Biochemist: A lone phenylalanine sits among the acidic loops of this site, on a minor capsid protein from the Terrabacteria group. Our starting design is a helical minibinder of 63 residues.

Target: MKLMKRNLKPVHYCLYKGREPLLDDDGNETGEYQVGYESPVELQCSVSPATGYAQVNMFGNLESYDKVLITDDTNCPIDENTLLFVDKEPEFGNDGNPLCDYRVRRVAKSLNSISYAISKVTVS

Starting binder: SPKAKARERQRVKLTYEAAMWYLEAHGNSTDPDRKRRYGEKYRRYTREHRKAIRAYQAILAAQ

Co-folded model of the target and the binder:
Amino acid sequence: MKLMKRNLKPVHYCLYKGREPLLDDDGNETGEYQVGYESPVELQCSVSPATGYAQVNMFGNLESYDKVLITDDTNCPIDENTLLFVDKEPEFGNDGNPLCDYRVRRVAKSLNSISYAISKVTVS
Amino acid sequence: SPKAKARERQRVKLTYEAAMWYLEAHGNSTDPDRKRRYGEKYRRYTREHRKAIRAYQAILAAQ
Repeated sequence: MKLMKRNLKPVHYCLYKGREPLLDDDGNETGEYQVGYESPVELQCSVSPATGYAQVNMFGNLESYDKVLITDDTNCPIDENTLLFVDKEPEFGNDGNPLCDYRVRRVAKSLNSISYAISKVTVS
Repeated sequence: SPKAKARERQRVKLTYEAAMWYLEAHGNSTDPDRKRRYGEKYRRYTREHRKAIRAYQAILAAQ
């Protein structure tokens, strides 16, 4: 799929870095974990509402998705663990954690593009 | 407590990373309104970072 440049919208993504155990002074696990994310990276992509027809064509099933992101960067590292800023600029909590507005639910890779079915989240 | 200490150490790290992200985004912005917003966010997270450092130091001093 070839994307028209004027139809592109900037979004930001934070890649999942991993689960990091919280450690005490002696290096022992406290039993608490923090999920780590990389700093936001800007991506110019197509953003459209998820419709039943478009969802079936791209993802093969109709599930509850809100939007579809499409990029022609076939090396895009976004996956199902990635946090997104789609309808807002990057924002962090007072503790510095990302306050994303969407999460990736499905990934569909094609020869010339990658499509992401995404759903709106409530940041807590 | 070990959990409180670890959370504050993580908060120090994350608020620093947020501040630096806004500083870099400010430097890369050509739109004056975006540049102003990111500069304001940089200053906000610099303050949050300083708060996190003081909270962490207070926990260390109490041990």

What happens when binder glutamine 10 goes to tyrosine?

Structural biologist: All the structures and binding effects here are computed predictions, not bench measurements. Gln10, on the first helix, rests against target Gln34. The swap is predicted to be harmless but no improvement, so the start remains the incumbent, the best design so far and the parent of the next mutant. Tyr10 hydrogen-bonds to target Glu20 and lies against Leu22 and Gln34, but these added contacts bring no clear gain.

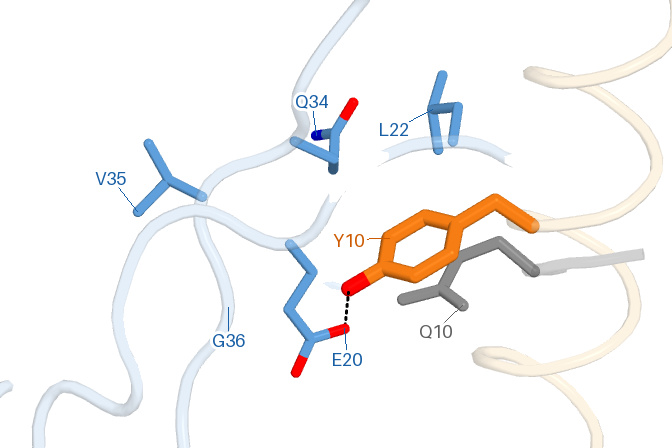
Glutamine 10 to tyrosine, with the old side chain gray, the new one orange, and target residues including Glu20, Leu22 and Gln34 blue. Each close-up shows one of several predicted models, with close polar atoms joined by dashes; a bond that most other predictions lack is treated as absent in the text.

Biochemist: And glutamine 10 to arginine?

Structural biologist: Starting from the same contact with target Gln34, predicted binding is stronger, and this mutant becomes the incumbent. Arg10 meets target Leu22 and Gln34, forms a salt bridge with Glu20, and hydrogen-bonds to Gln34 and the Val35 backbone. Tyrosine reaches much the same patch, so the positive charge and extra hydrogen bonding probably make the difference.

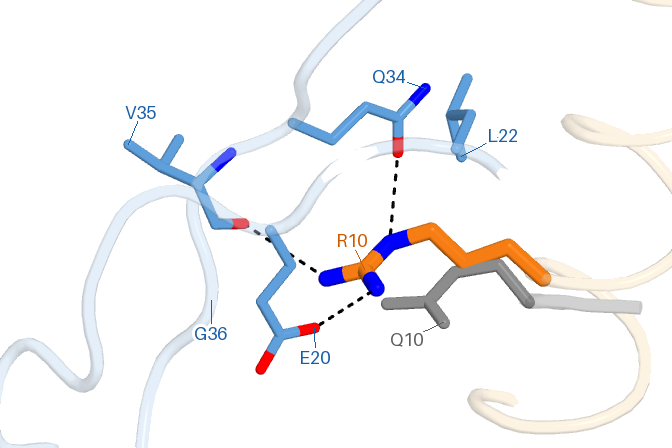
Glutamine 10 to arginine, beside target Glu20, Leu22, Gln34 and Val35.

Biochemist: What about tryptophan 21 to serine?

Structural biologist: Trp21, on the first helix, lies against target His12, Pro40 and Pro90 and hydrogen-bonds to the Pro40 backbone. The swap is predicted to be very harmful, leaving no reliable placement for the binder. Serine is presumably too small to replace a broad ring spanning three residues.

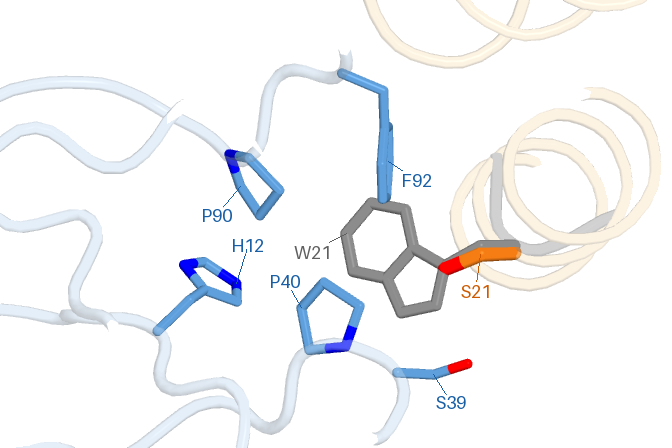
Tryptophan 21 to serine, overlaid on the earlier pose, near target His12, Pro40 and Pro90.

Biochemist: On the second helix, how does arginine 34 to histidine fare?

Structural biologist: Arg34 forms a salt bridge with target Glu42. Predicted binding is far weaker, and the mutant's position on the target becomes uncertain. The lost bridge is a tempting explanation, but this mutant alone cannot separate losing arginine from introducing histidine.

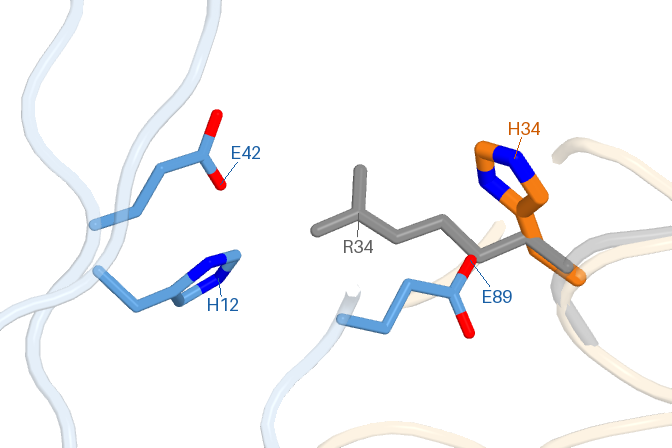
Arginine 34 to histidine, with target His12, Glu42 and Glu89.

Biochemist: And arginine 37 to leucine?

Structural biologist: Arg37, a turn further along, pairs with target Glu89. Leucine is predicted to be severely harmful, and no convincing complex emerges. A hydrocarbon side chain cannot balance the glutamate's charge, which may be the cause.

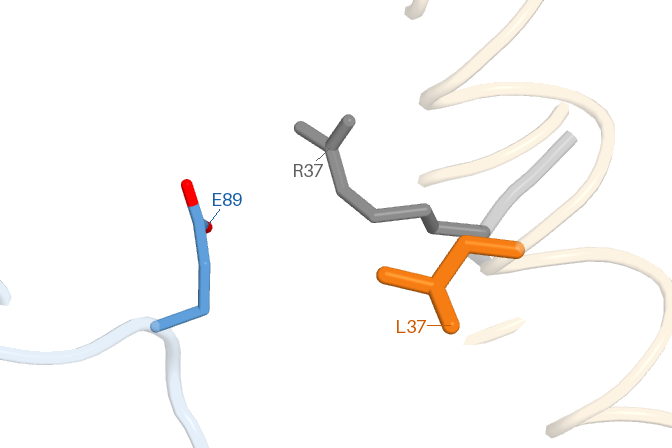
Arginine 37 to leucine, beside target Glu89.

Biochemist: What does arginine 11 to asparagine do?

Structural biologist: Arg11, on the first helix, touches target Asp95 and hydrogen-bonds to the Asn94 backbone. Predicted binding is weaker. Asn11 only grazes target Asp95, suggesting that this loop suits a longer, positively charged side chain.

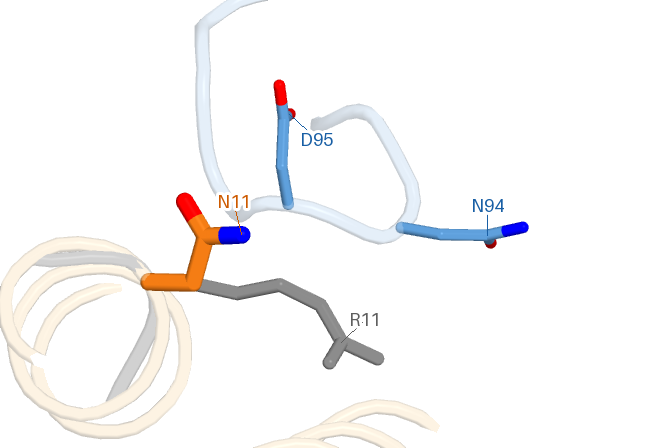
Arginine 11 to asparagine, near target Asn94 and Asp95.

Biochemist: How about arginine 34 to lysine?

Structural biologist: This again replaces the partner of target Glu42, and it is predicted to be harmless, though the incumbent stays. Lys34 loses the bridge and just brushes target Glu89. That bridge therefore seems dispensable, and its loss does not explain the histidine result.

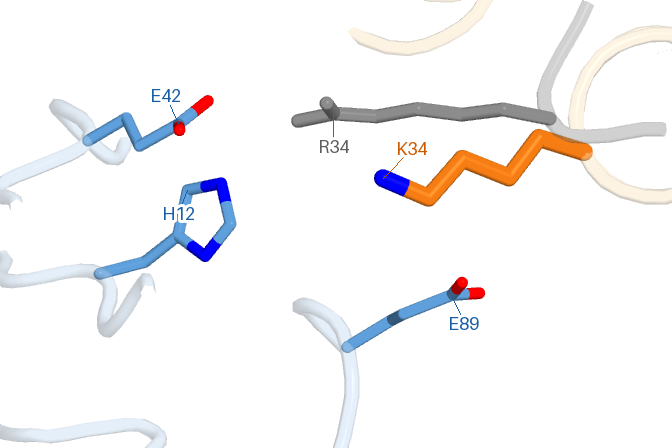
Arginine 34 to lysine, with target His12, Glu42 and Glu89.

Biochemist: What comes of glutamate 48 to valine?

Structural biologist: Glu48, on the second helix, sits against target Asn94. Predicted binding is much weaker, with no dependable pose. Valine may suit that polar neighbor poorly, and its branching near the backbone is unfavorable in helices, but both explanations are tentative.

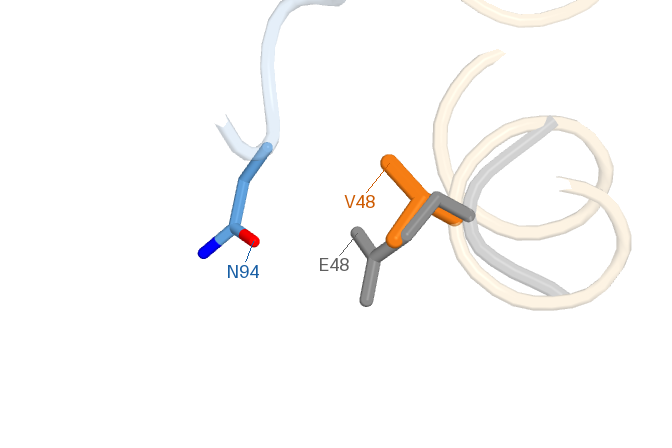
Glutamate 48 to valine, overlaid on the earlier pose, beside target Asn94.

Biochemist: And arginine 7 to glutamate?

Structural biologist: Arg7, early in the first helix, lies along target Glu32 in a salt bridge. Reversing the charge is predicted to be harmful. Glu7 puts two negative groups close together, where they probably repel. Binder Lys3 shifts from target Thr30 to pair with Glu32, apparently without making up the loss.

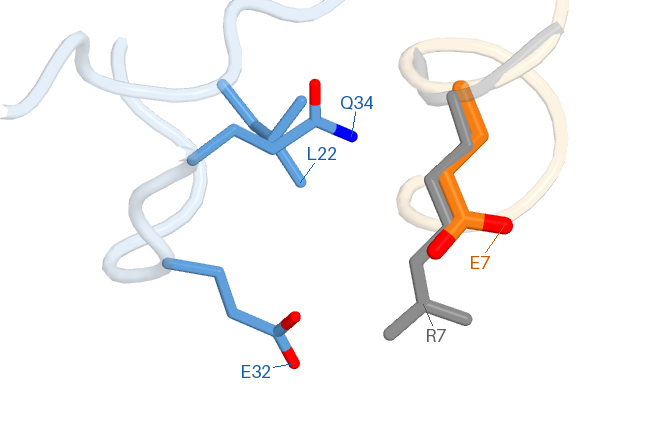
Arginine 7 to glutamate, near target Leu22, Glu32 and Gln34.

Biochemist: What about glutamate 48 to methionine?

Structural biologist: The incumbent's Glu48 touches target Asn94, and with methionine predicted binding is weaker. The binder adopts a different pose, with Met48 against target Asp25. Since both nonpolar replacements do worse, the glutamate may help set the binder's orientation.

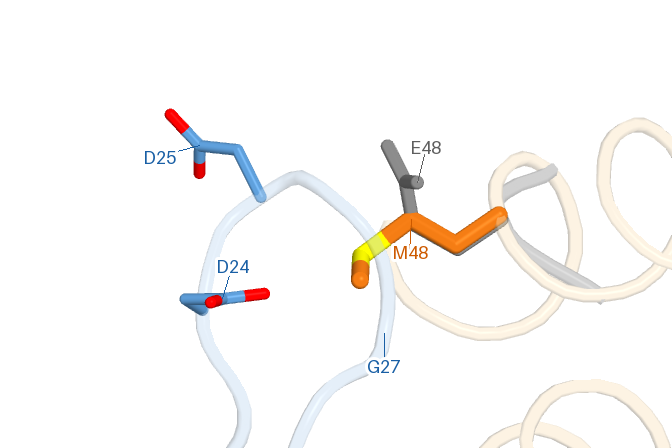
Glutamate 48 to methionine, with the old binder overlaid on the new pose, near target Asp24, Asp25 and Gly27.

Biochemist: How does threonine 15 to isoleucine turn out?

Structural biologist: Thr15, on the first helix, rests on target Asp95. The swap is predicted to be very helpful, and Ile15 joins Arg10 in the incumbent. It makes only light contact with target Asn94 and Gly96, while binder Lys13 no longer sits close to the like-charged target Lys17. Those changes hardly explain so large a gain. Isoleucine also favors helices more than threonine does, which might contribute.

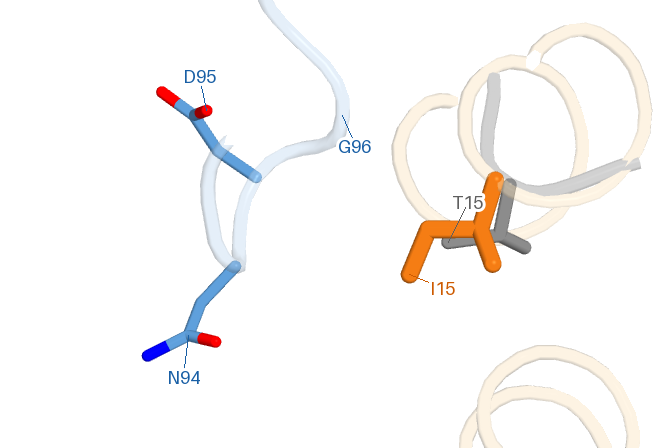
Threonine 15 to isoleucine, beside target Asn94, Asp95 and Gly96.

Biochemist: And next door, leucine 14 to glutamine?

Structural biologist: Leu14 covers target Gly96. This mutant's predicted binding is weaker, although Gln14 keeps that contact and adds a hydrogen bond to target Asn97. The contacts offer no clear reason, but a new hydrogen bond need not repay the cost of taking an amide out of water.

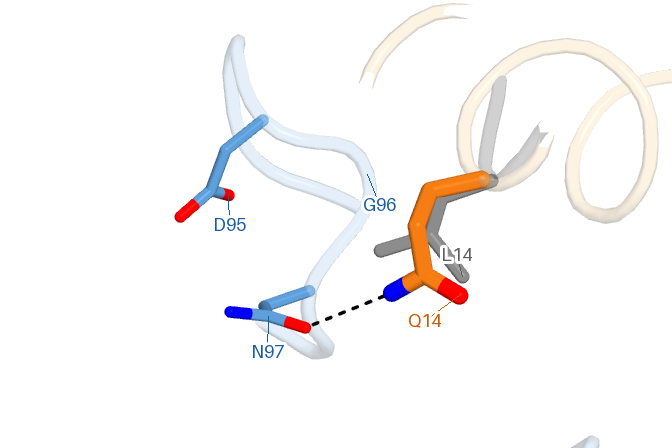
Leucine 14 to glutamine, with target Asp95, Gly96 and Asn97.

Biochemist: What happens with arginine 7 to histidine?

Structural biologist: Arg7 has its salt bridge to target Glu32. Predicted binding is about the same, so arginine stays. His7 hydrogen-bonds to target Glu32 and settles against Leu22 and Gln34, which plausibly compensates for the bridge.

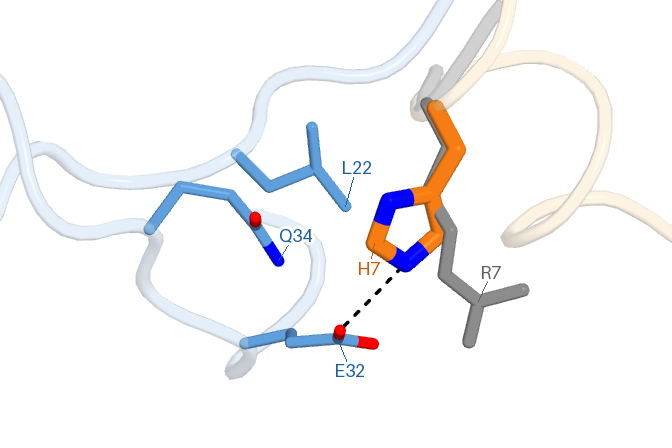
Arginine 7 to histidine, near target Leu22, Glu32 and Gln34.

Biochemist: And tyrosine 22 to arginine?

Structural biologist: Tyr22, on the first helix, leans on the site's phenylalanine, target Phe92, and hydrogen-bonds to the Pro90 backbone. Arginine is predicted to be highly harmful, and the binder cannot be placed with confidence. Even on an acidic target, positive charge seems a poor substitute for a ring that combines aromatic packing with a well-placed hydroxyl.

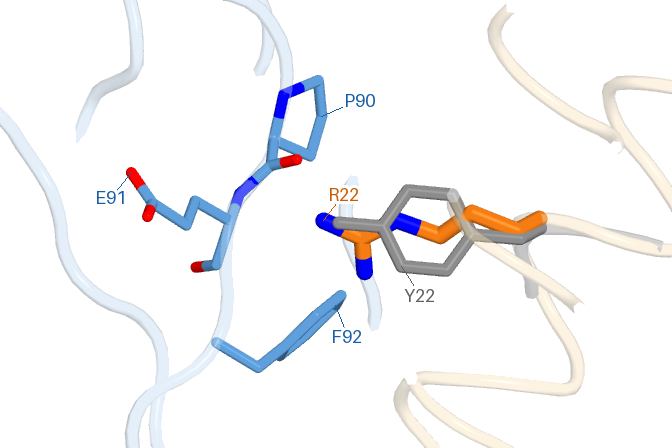
Tyrosine 22 to arginine, overlaid on the earlier pose, with target Pro90, Glu91 and Phe92.

Biochemist: What about histidine 49 to asparagine?

Structural biologist: His49, on the second helix, has no consistent contact with the target. Predicted binding is stronger, and the incumbent takes on Asn49. The new residue only skims target Asn94. Elsewhere, binder Ile15 gains packing against target Asn94, binder Trp21 reaches target Phe92, and binder Arg10 hydrogen-bonds to target Gln34, while binder Tyr45 and Tyr56 each lose a hydrogen bond. The benefit may be indirect, through a small resettling of the interface.

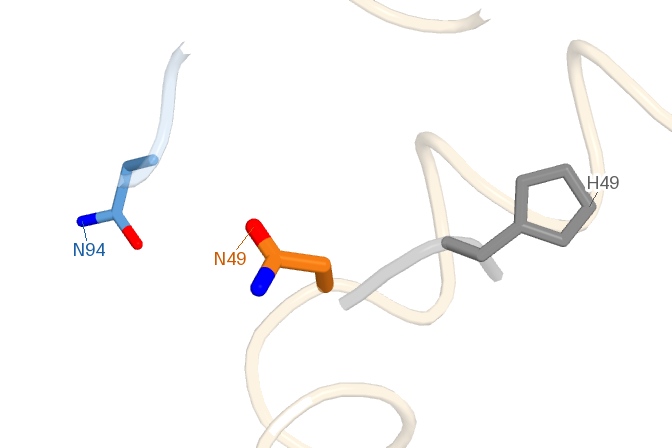
Histidine 49 to asparagine, with the old binder overlaid on the new pose, beside target Asn94.

Biochemist: How does arginine 34 to leucine compare?

Structural biologist: Arg34 still pairs with target Glu42. Leucine is predicted to be harmless, without displacing the incumbent. Leu34 rests against target Glu89 instead. Positive charge appears unnecessary here, and histidine's effect remains unexplained.

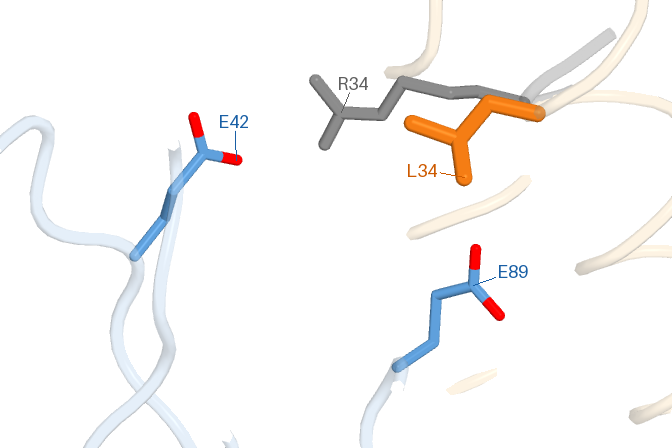
Arginine 34 to leucine, near target Glu42 and Glu89.

Biochemist: And arginine 7 to valine?

Structural biologist: Arg7 both touches and charge-pairs with target Glu32. Valine is predicted to be harmful. It scarcely reaches target Leu22 and Gln34, and binder Ile15 and Trp21 lose their newly gained contacts. Taken with glutamate and histidine, this suggests that the position needs a hydrogen-bond donor for target Glu32.

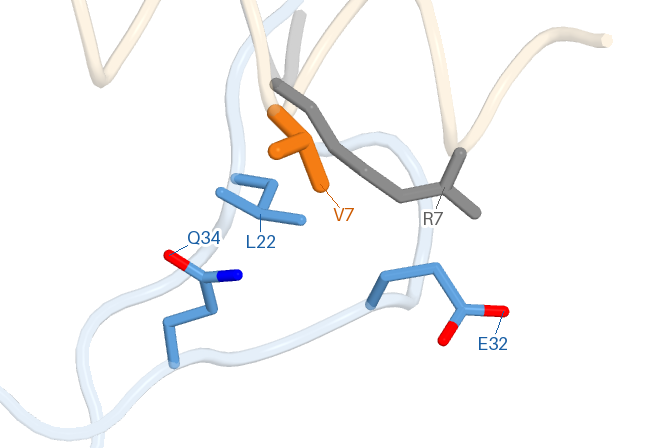
Arginine 7 to valine, with target Leu22, Glu32 and Gln34.

Biochemist: What does leucine 14 to serine do?

Structural biologist: Leu14 lies over target Gly96. Predicted binding is essentially unchanged, and the incumbent keeps leucine. Ser14 preserves the contact, so bulk seems optional, and polarity alone cannot account for glutamine's result.

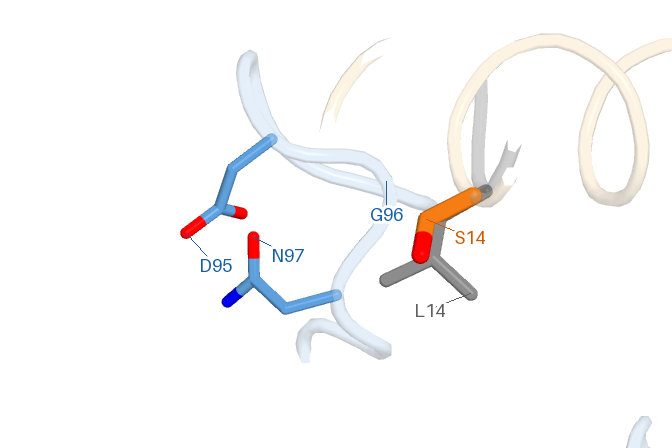
Leucine 14 to serine, beside target Asp95, Gly96 and Asn97.

Biochemist: Which design comes out best overall?

Structural biologist: The one carrying glutamine 10 to arginine, threonine 15 to isoleucine and histidine 49 to asparagine. Its predicted binding is far stronger than the start's, and its interface is modelled with confidence.

Final binder: SPKAKARERRRVKLIYEAAMWYLEAHGNSTDPDRKRRYGEKYRRYTRENRKAIRAYQAILAAQ

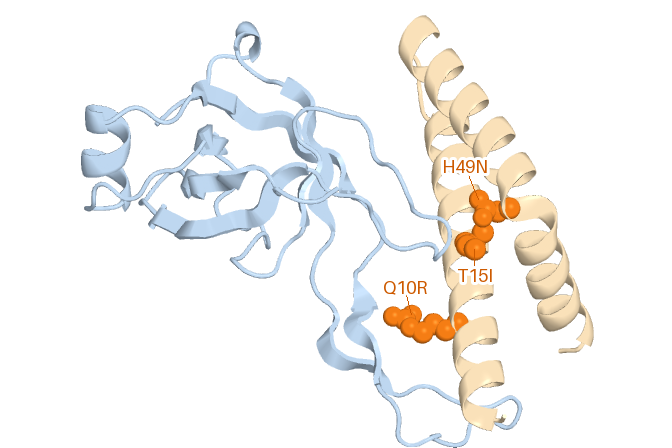
The whole final complex, with the target pale blue, the binder pale orange, and side chains that differ from the start as orange spheres.

Biochemist: So what does this target want from a binder?

Structural biologist: The predictions favor an aromatic core, with binder Trp21 and Tyr22 against the patch formed by target Pro40, Pro90 and Phe92. They also favor arginines at binder positions 10, 11 and 37, facing target Glu20, Asp95 and Glu89 respectively, and arginine or histidine at binder position 7 for target Glu32. In the binder, Ile15 and Asn49 are preferred despite their modest contacts, and Glu48 is best kept. Position 14 accepts leucine or serine, and position 34 arginine, lysine or leucine.

They disfavor stripping either core ring, shortening Arg11, placing an acid or valine at position 7, and making position 37 or 48 nonpolar. Glutamine at 14 and histidine at 34 are also predicted to be harmful, even though those positions tolerate other swaps.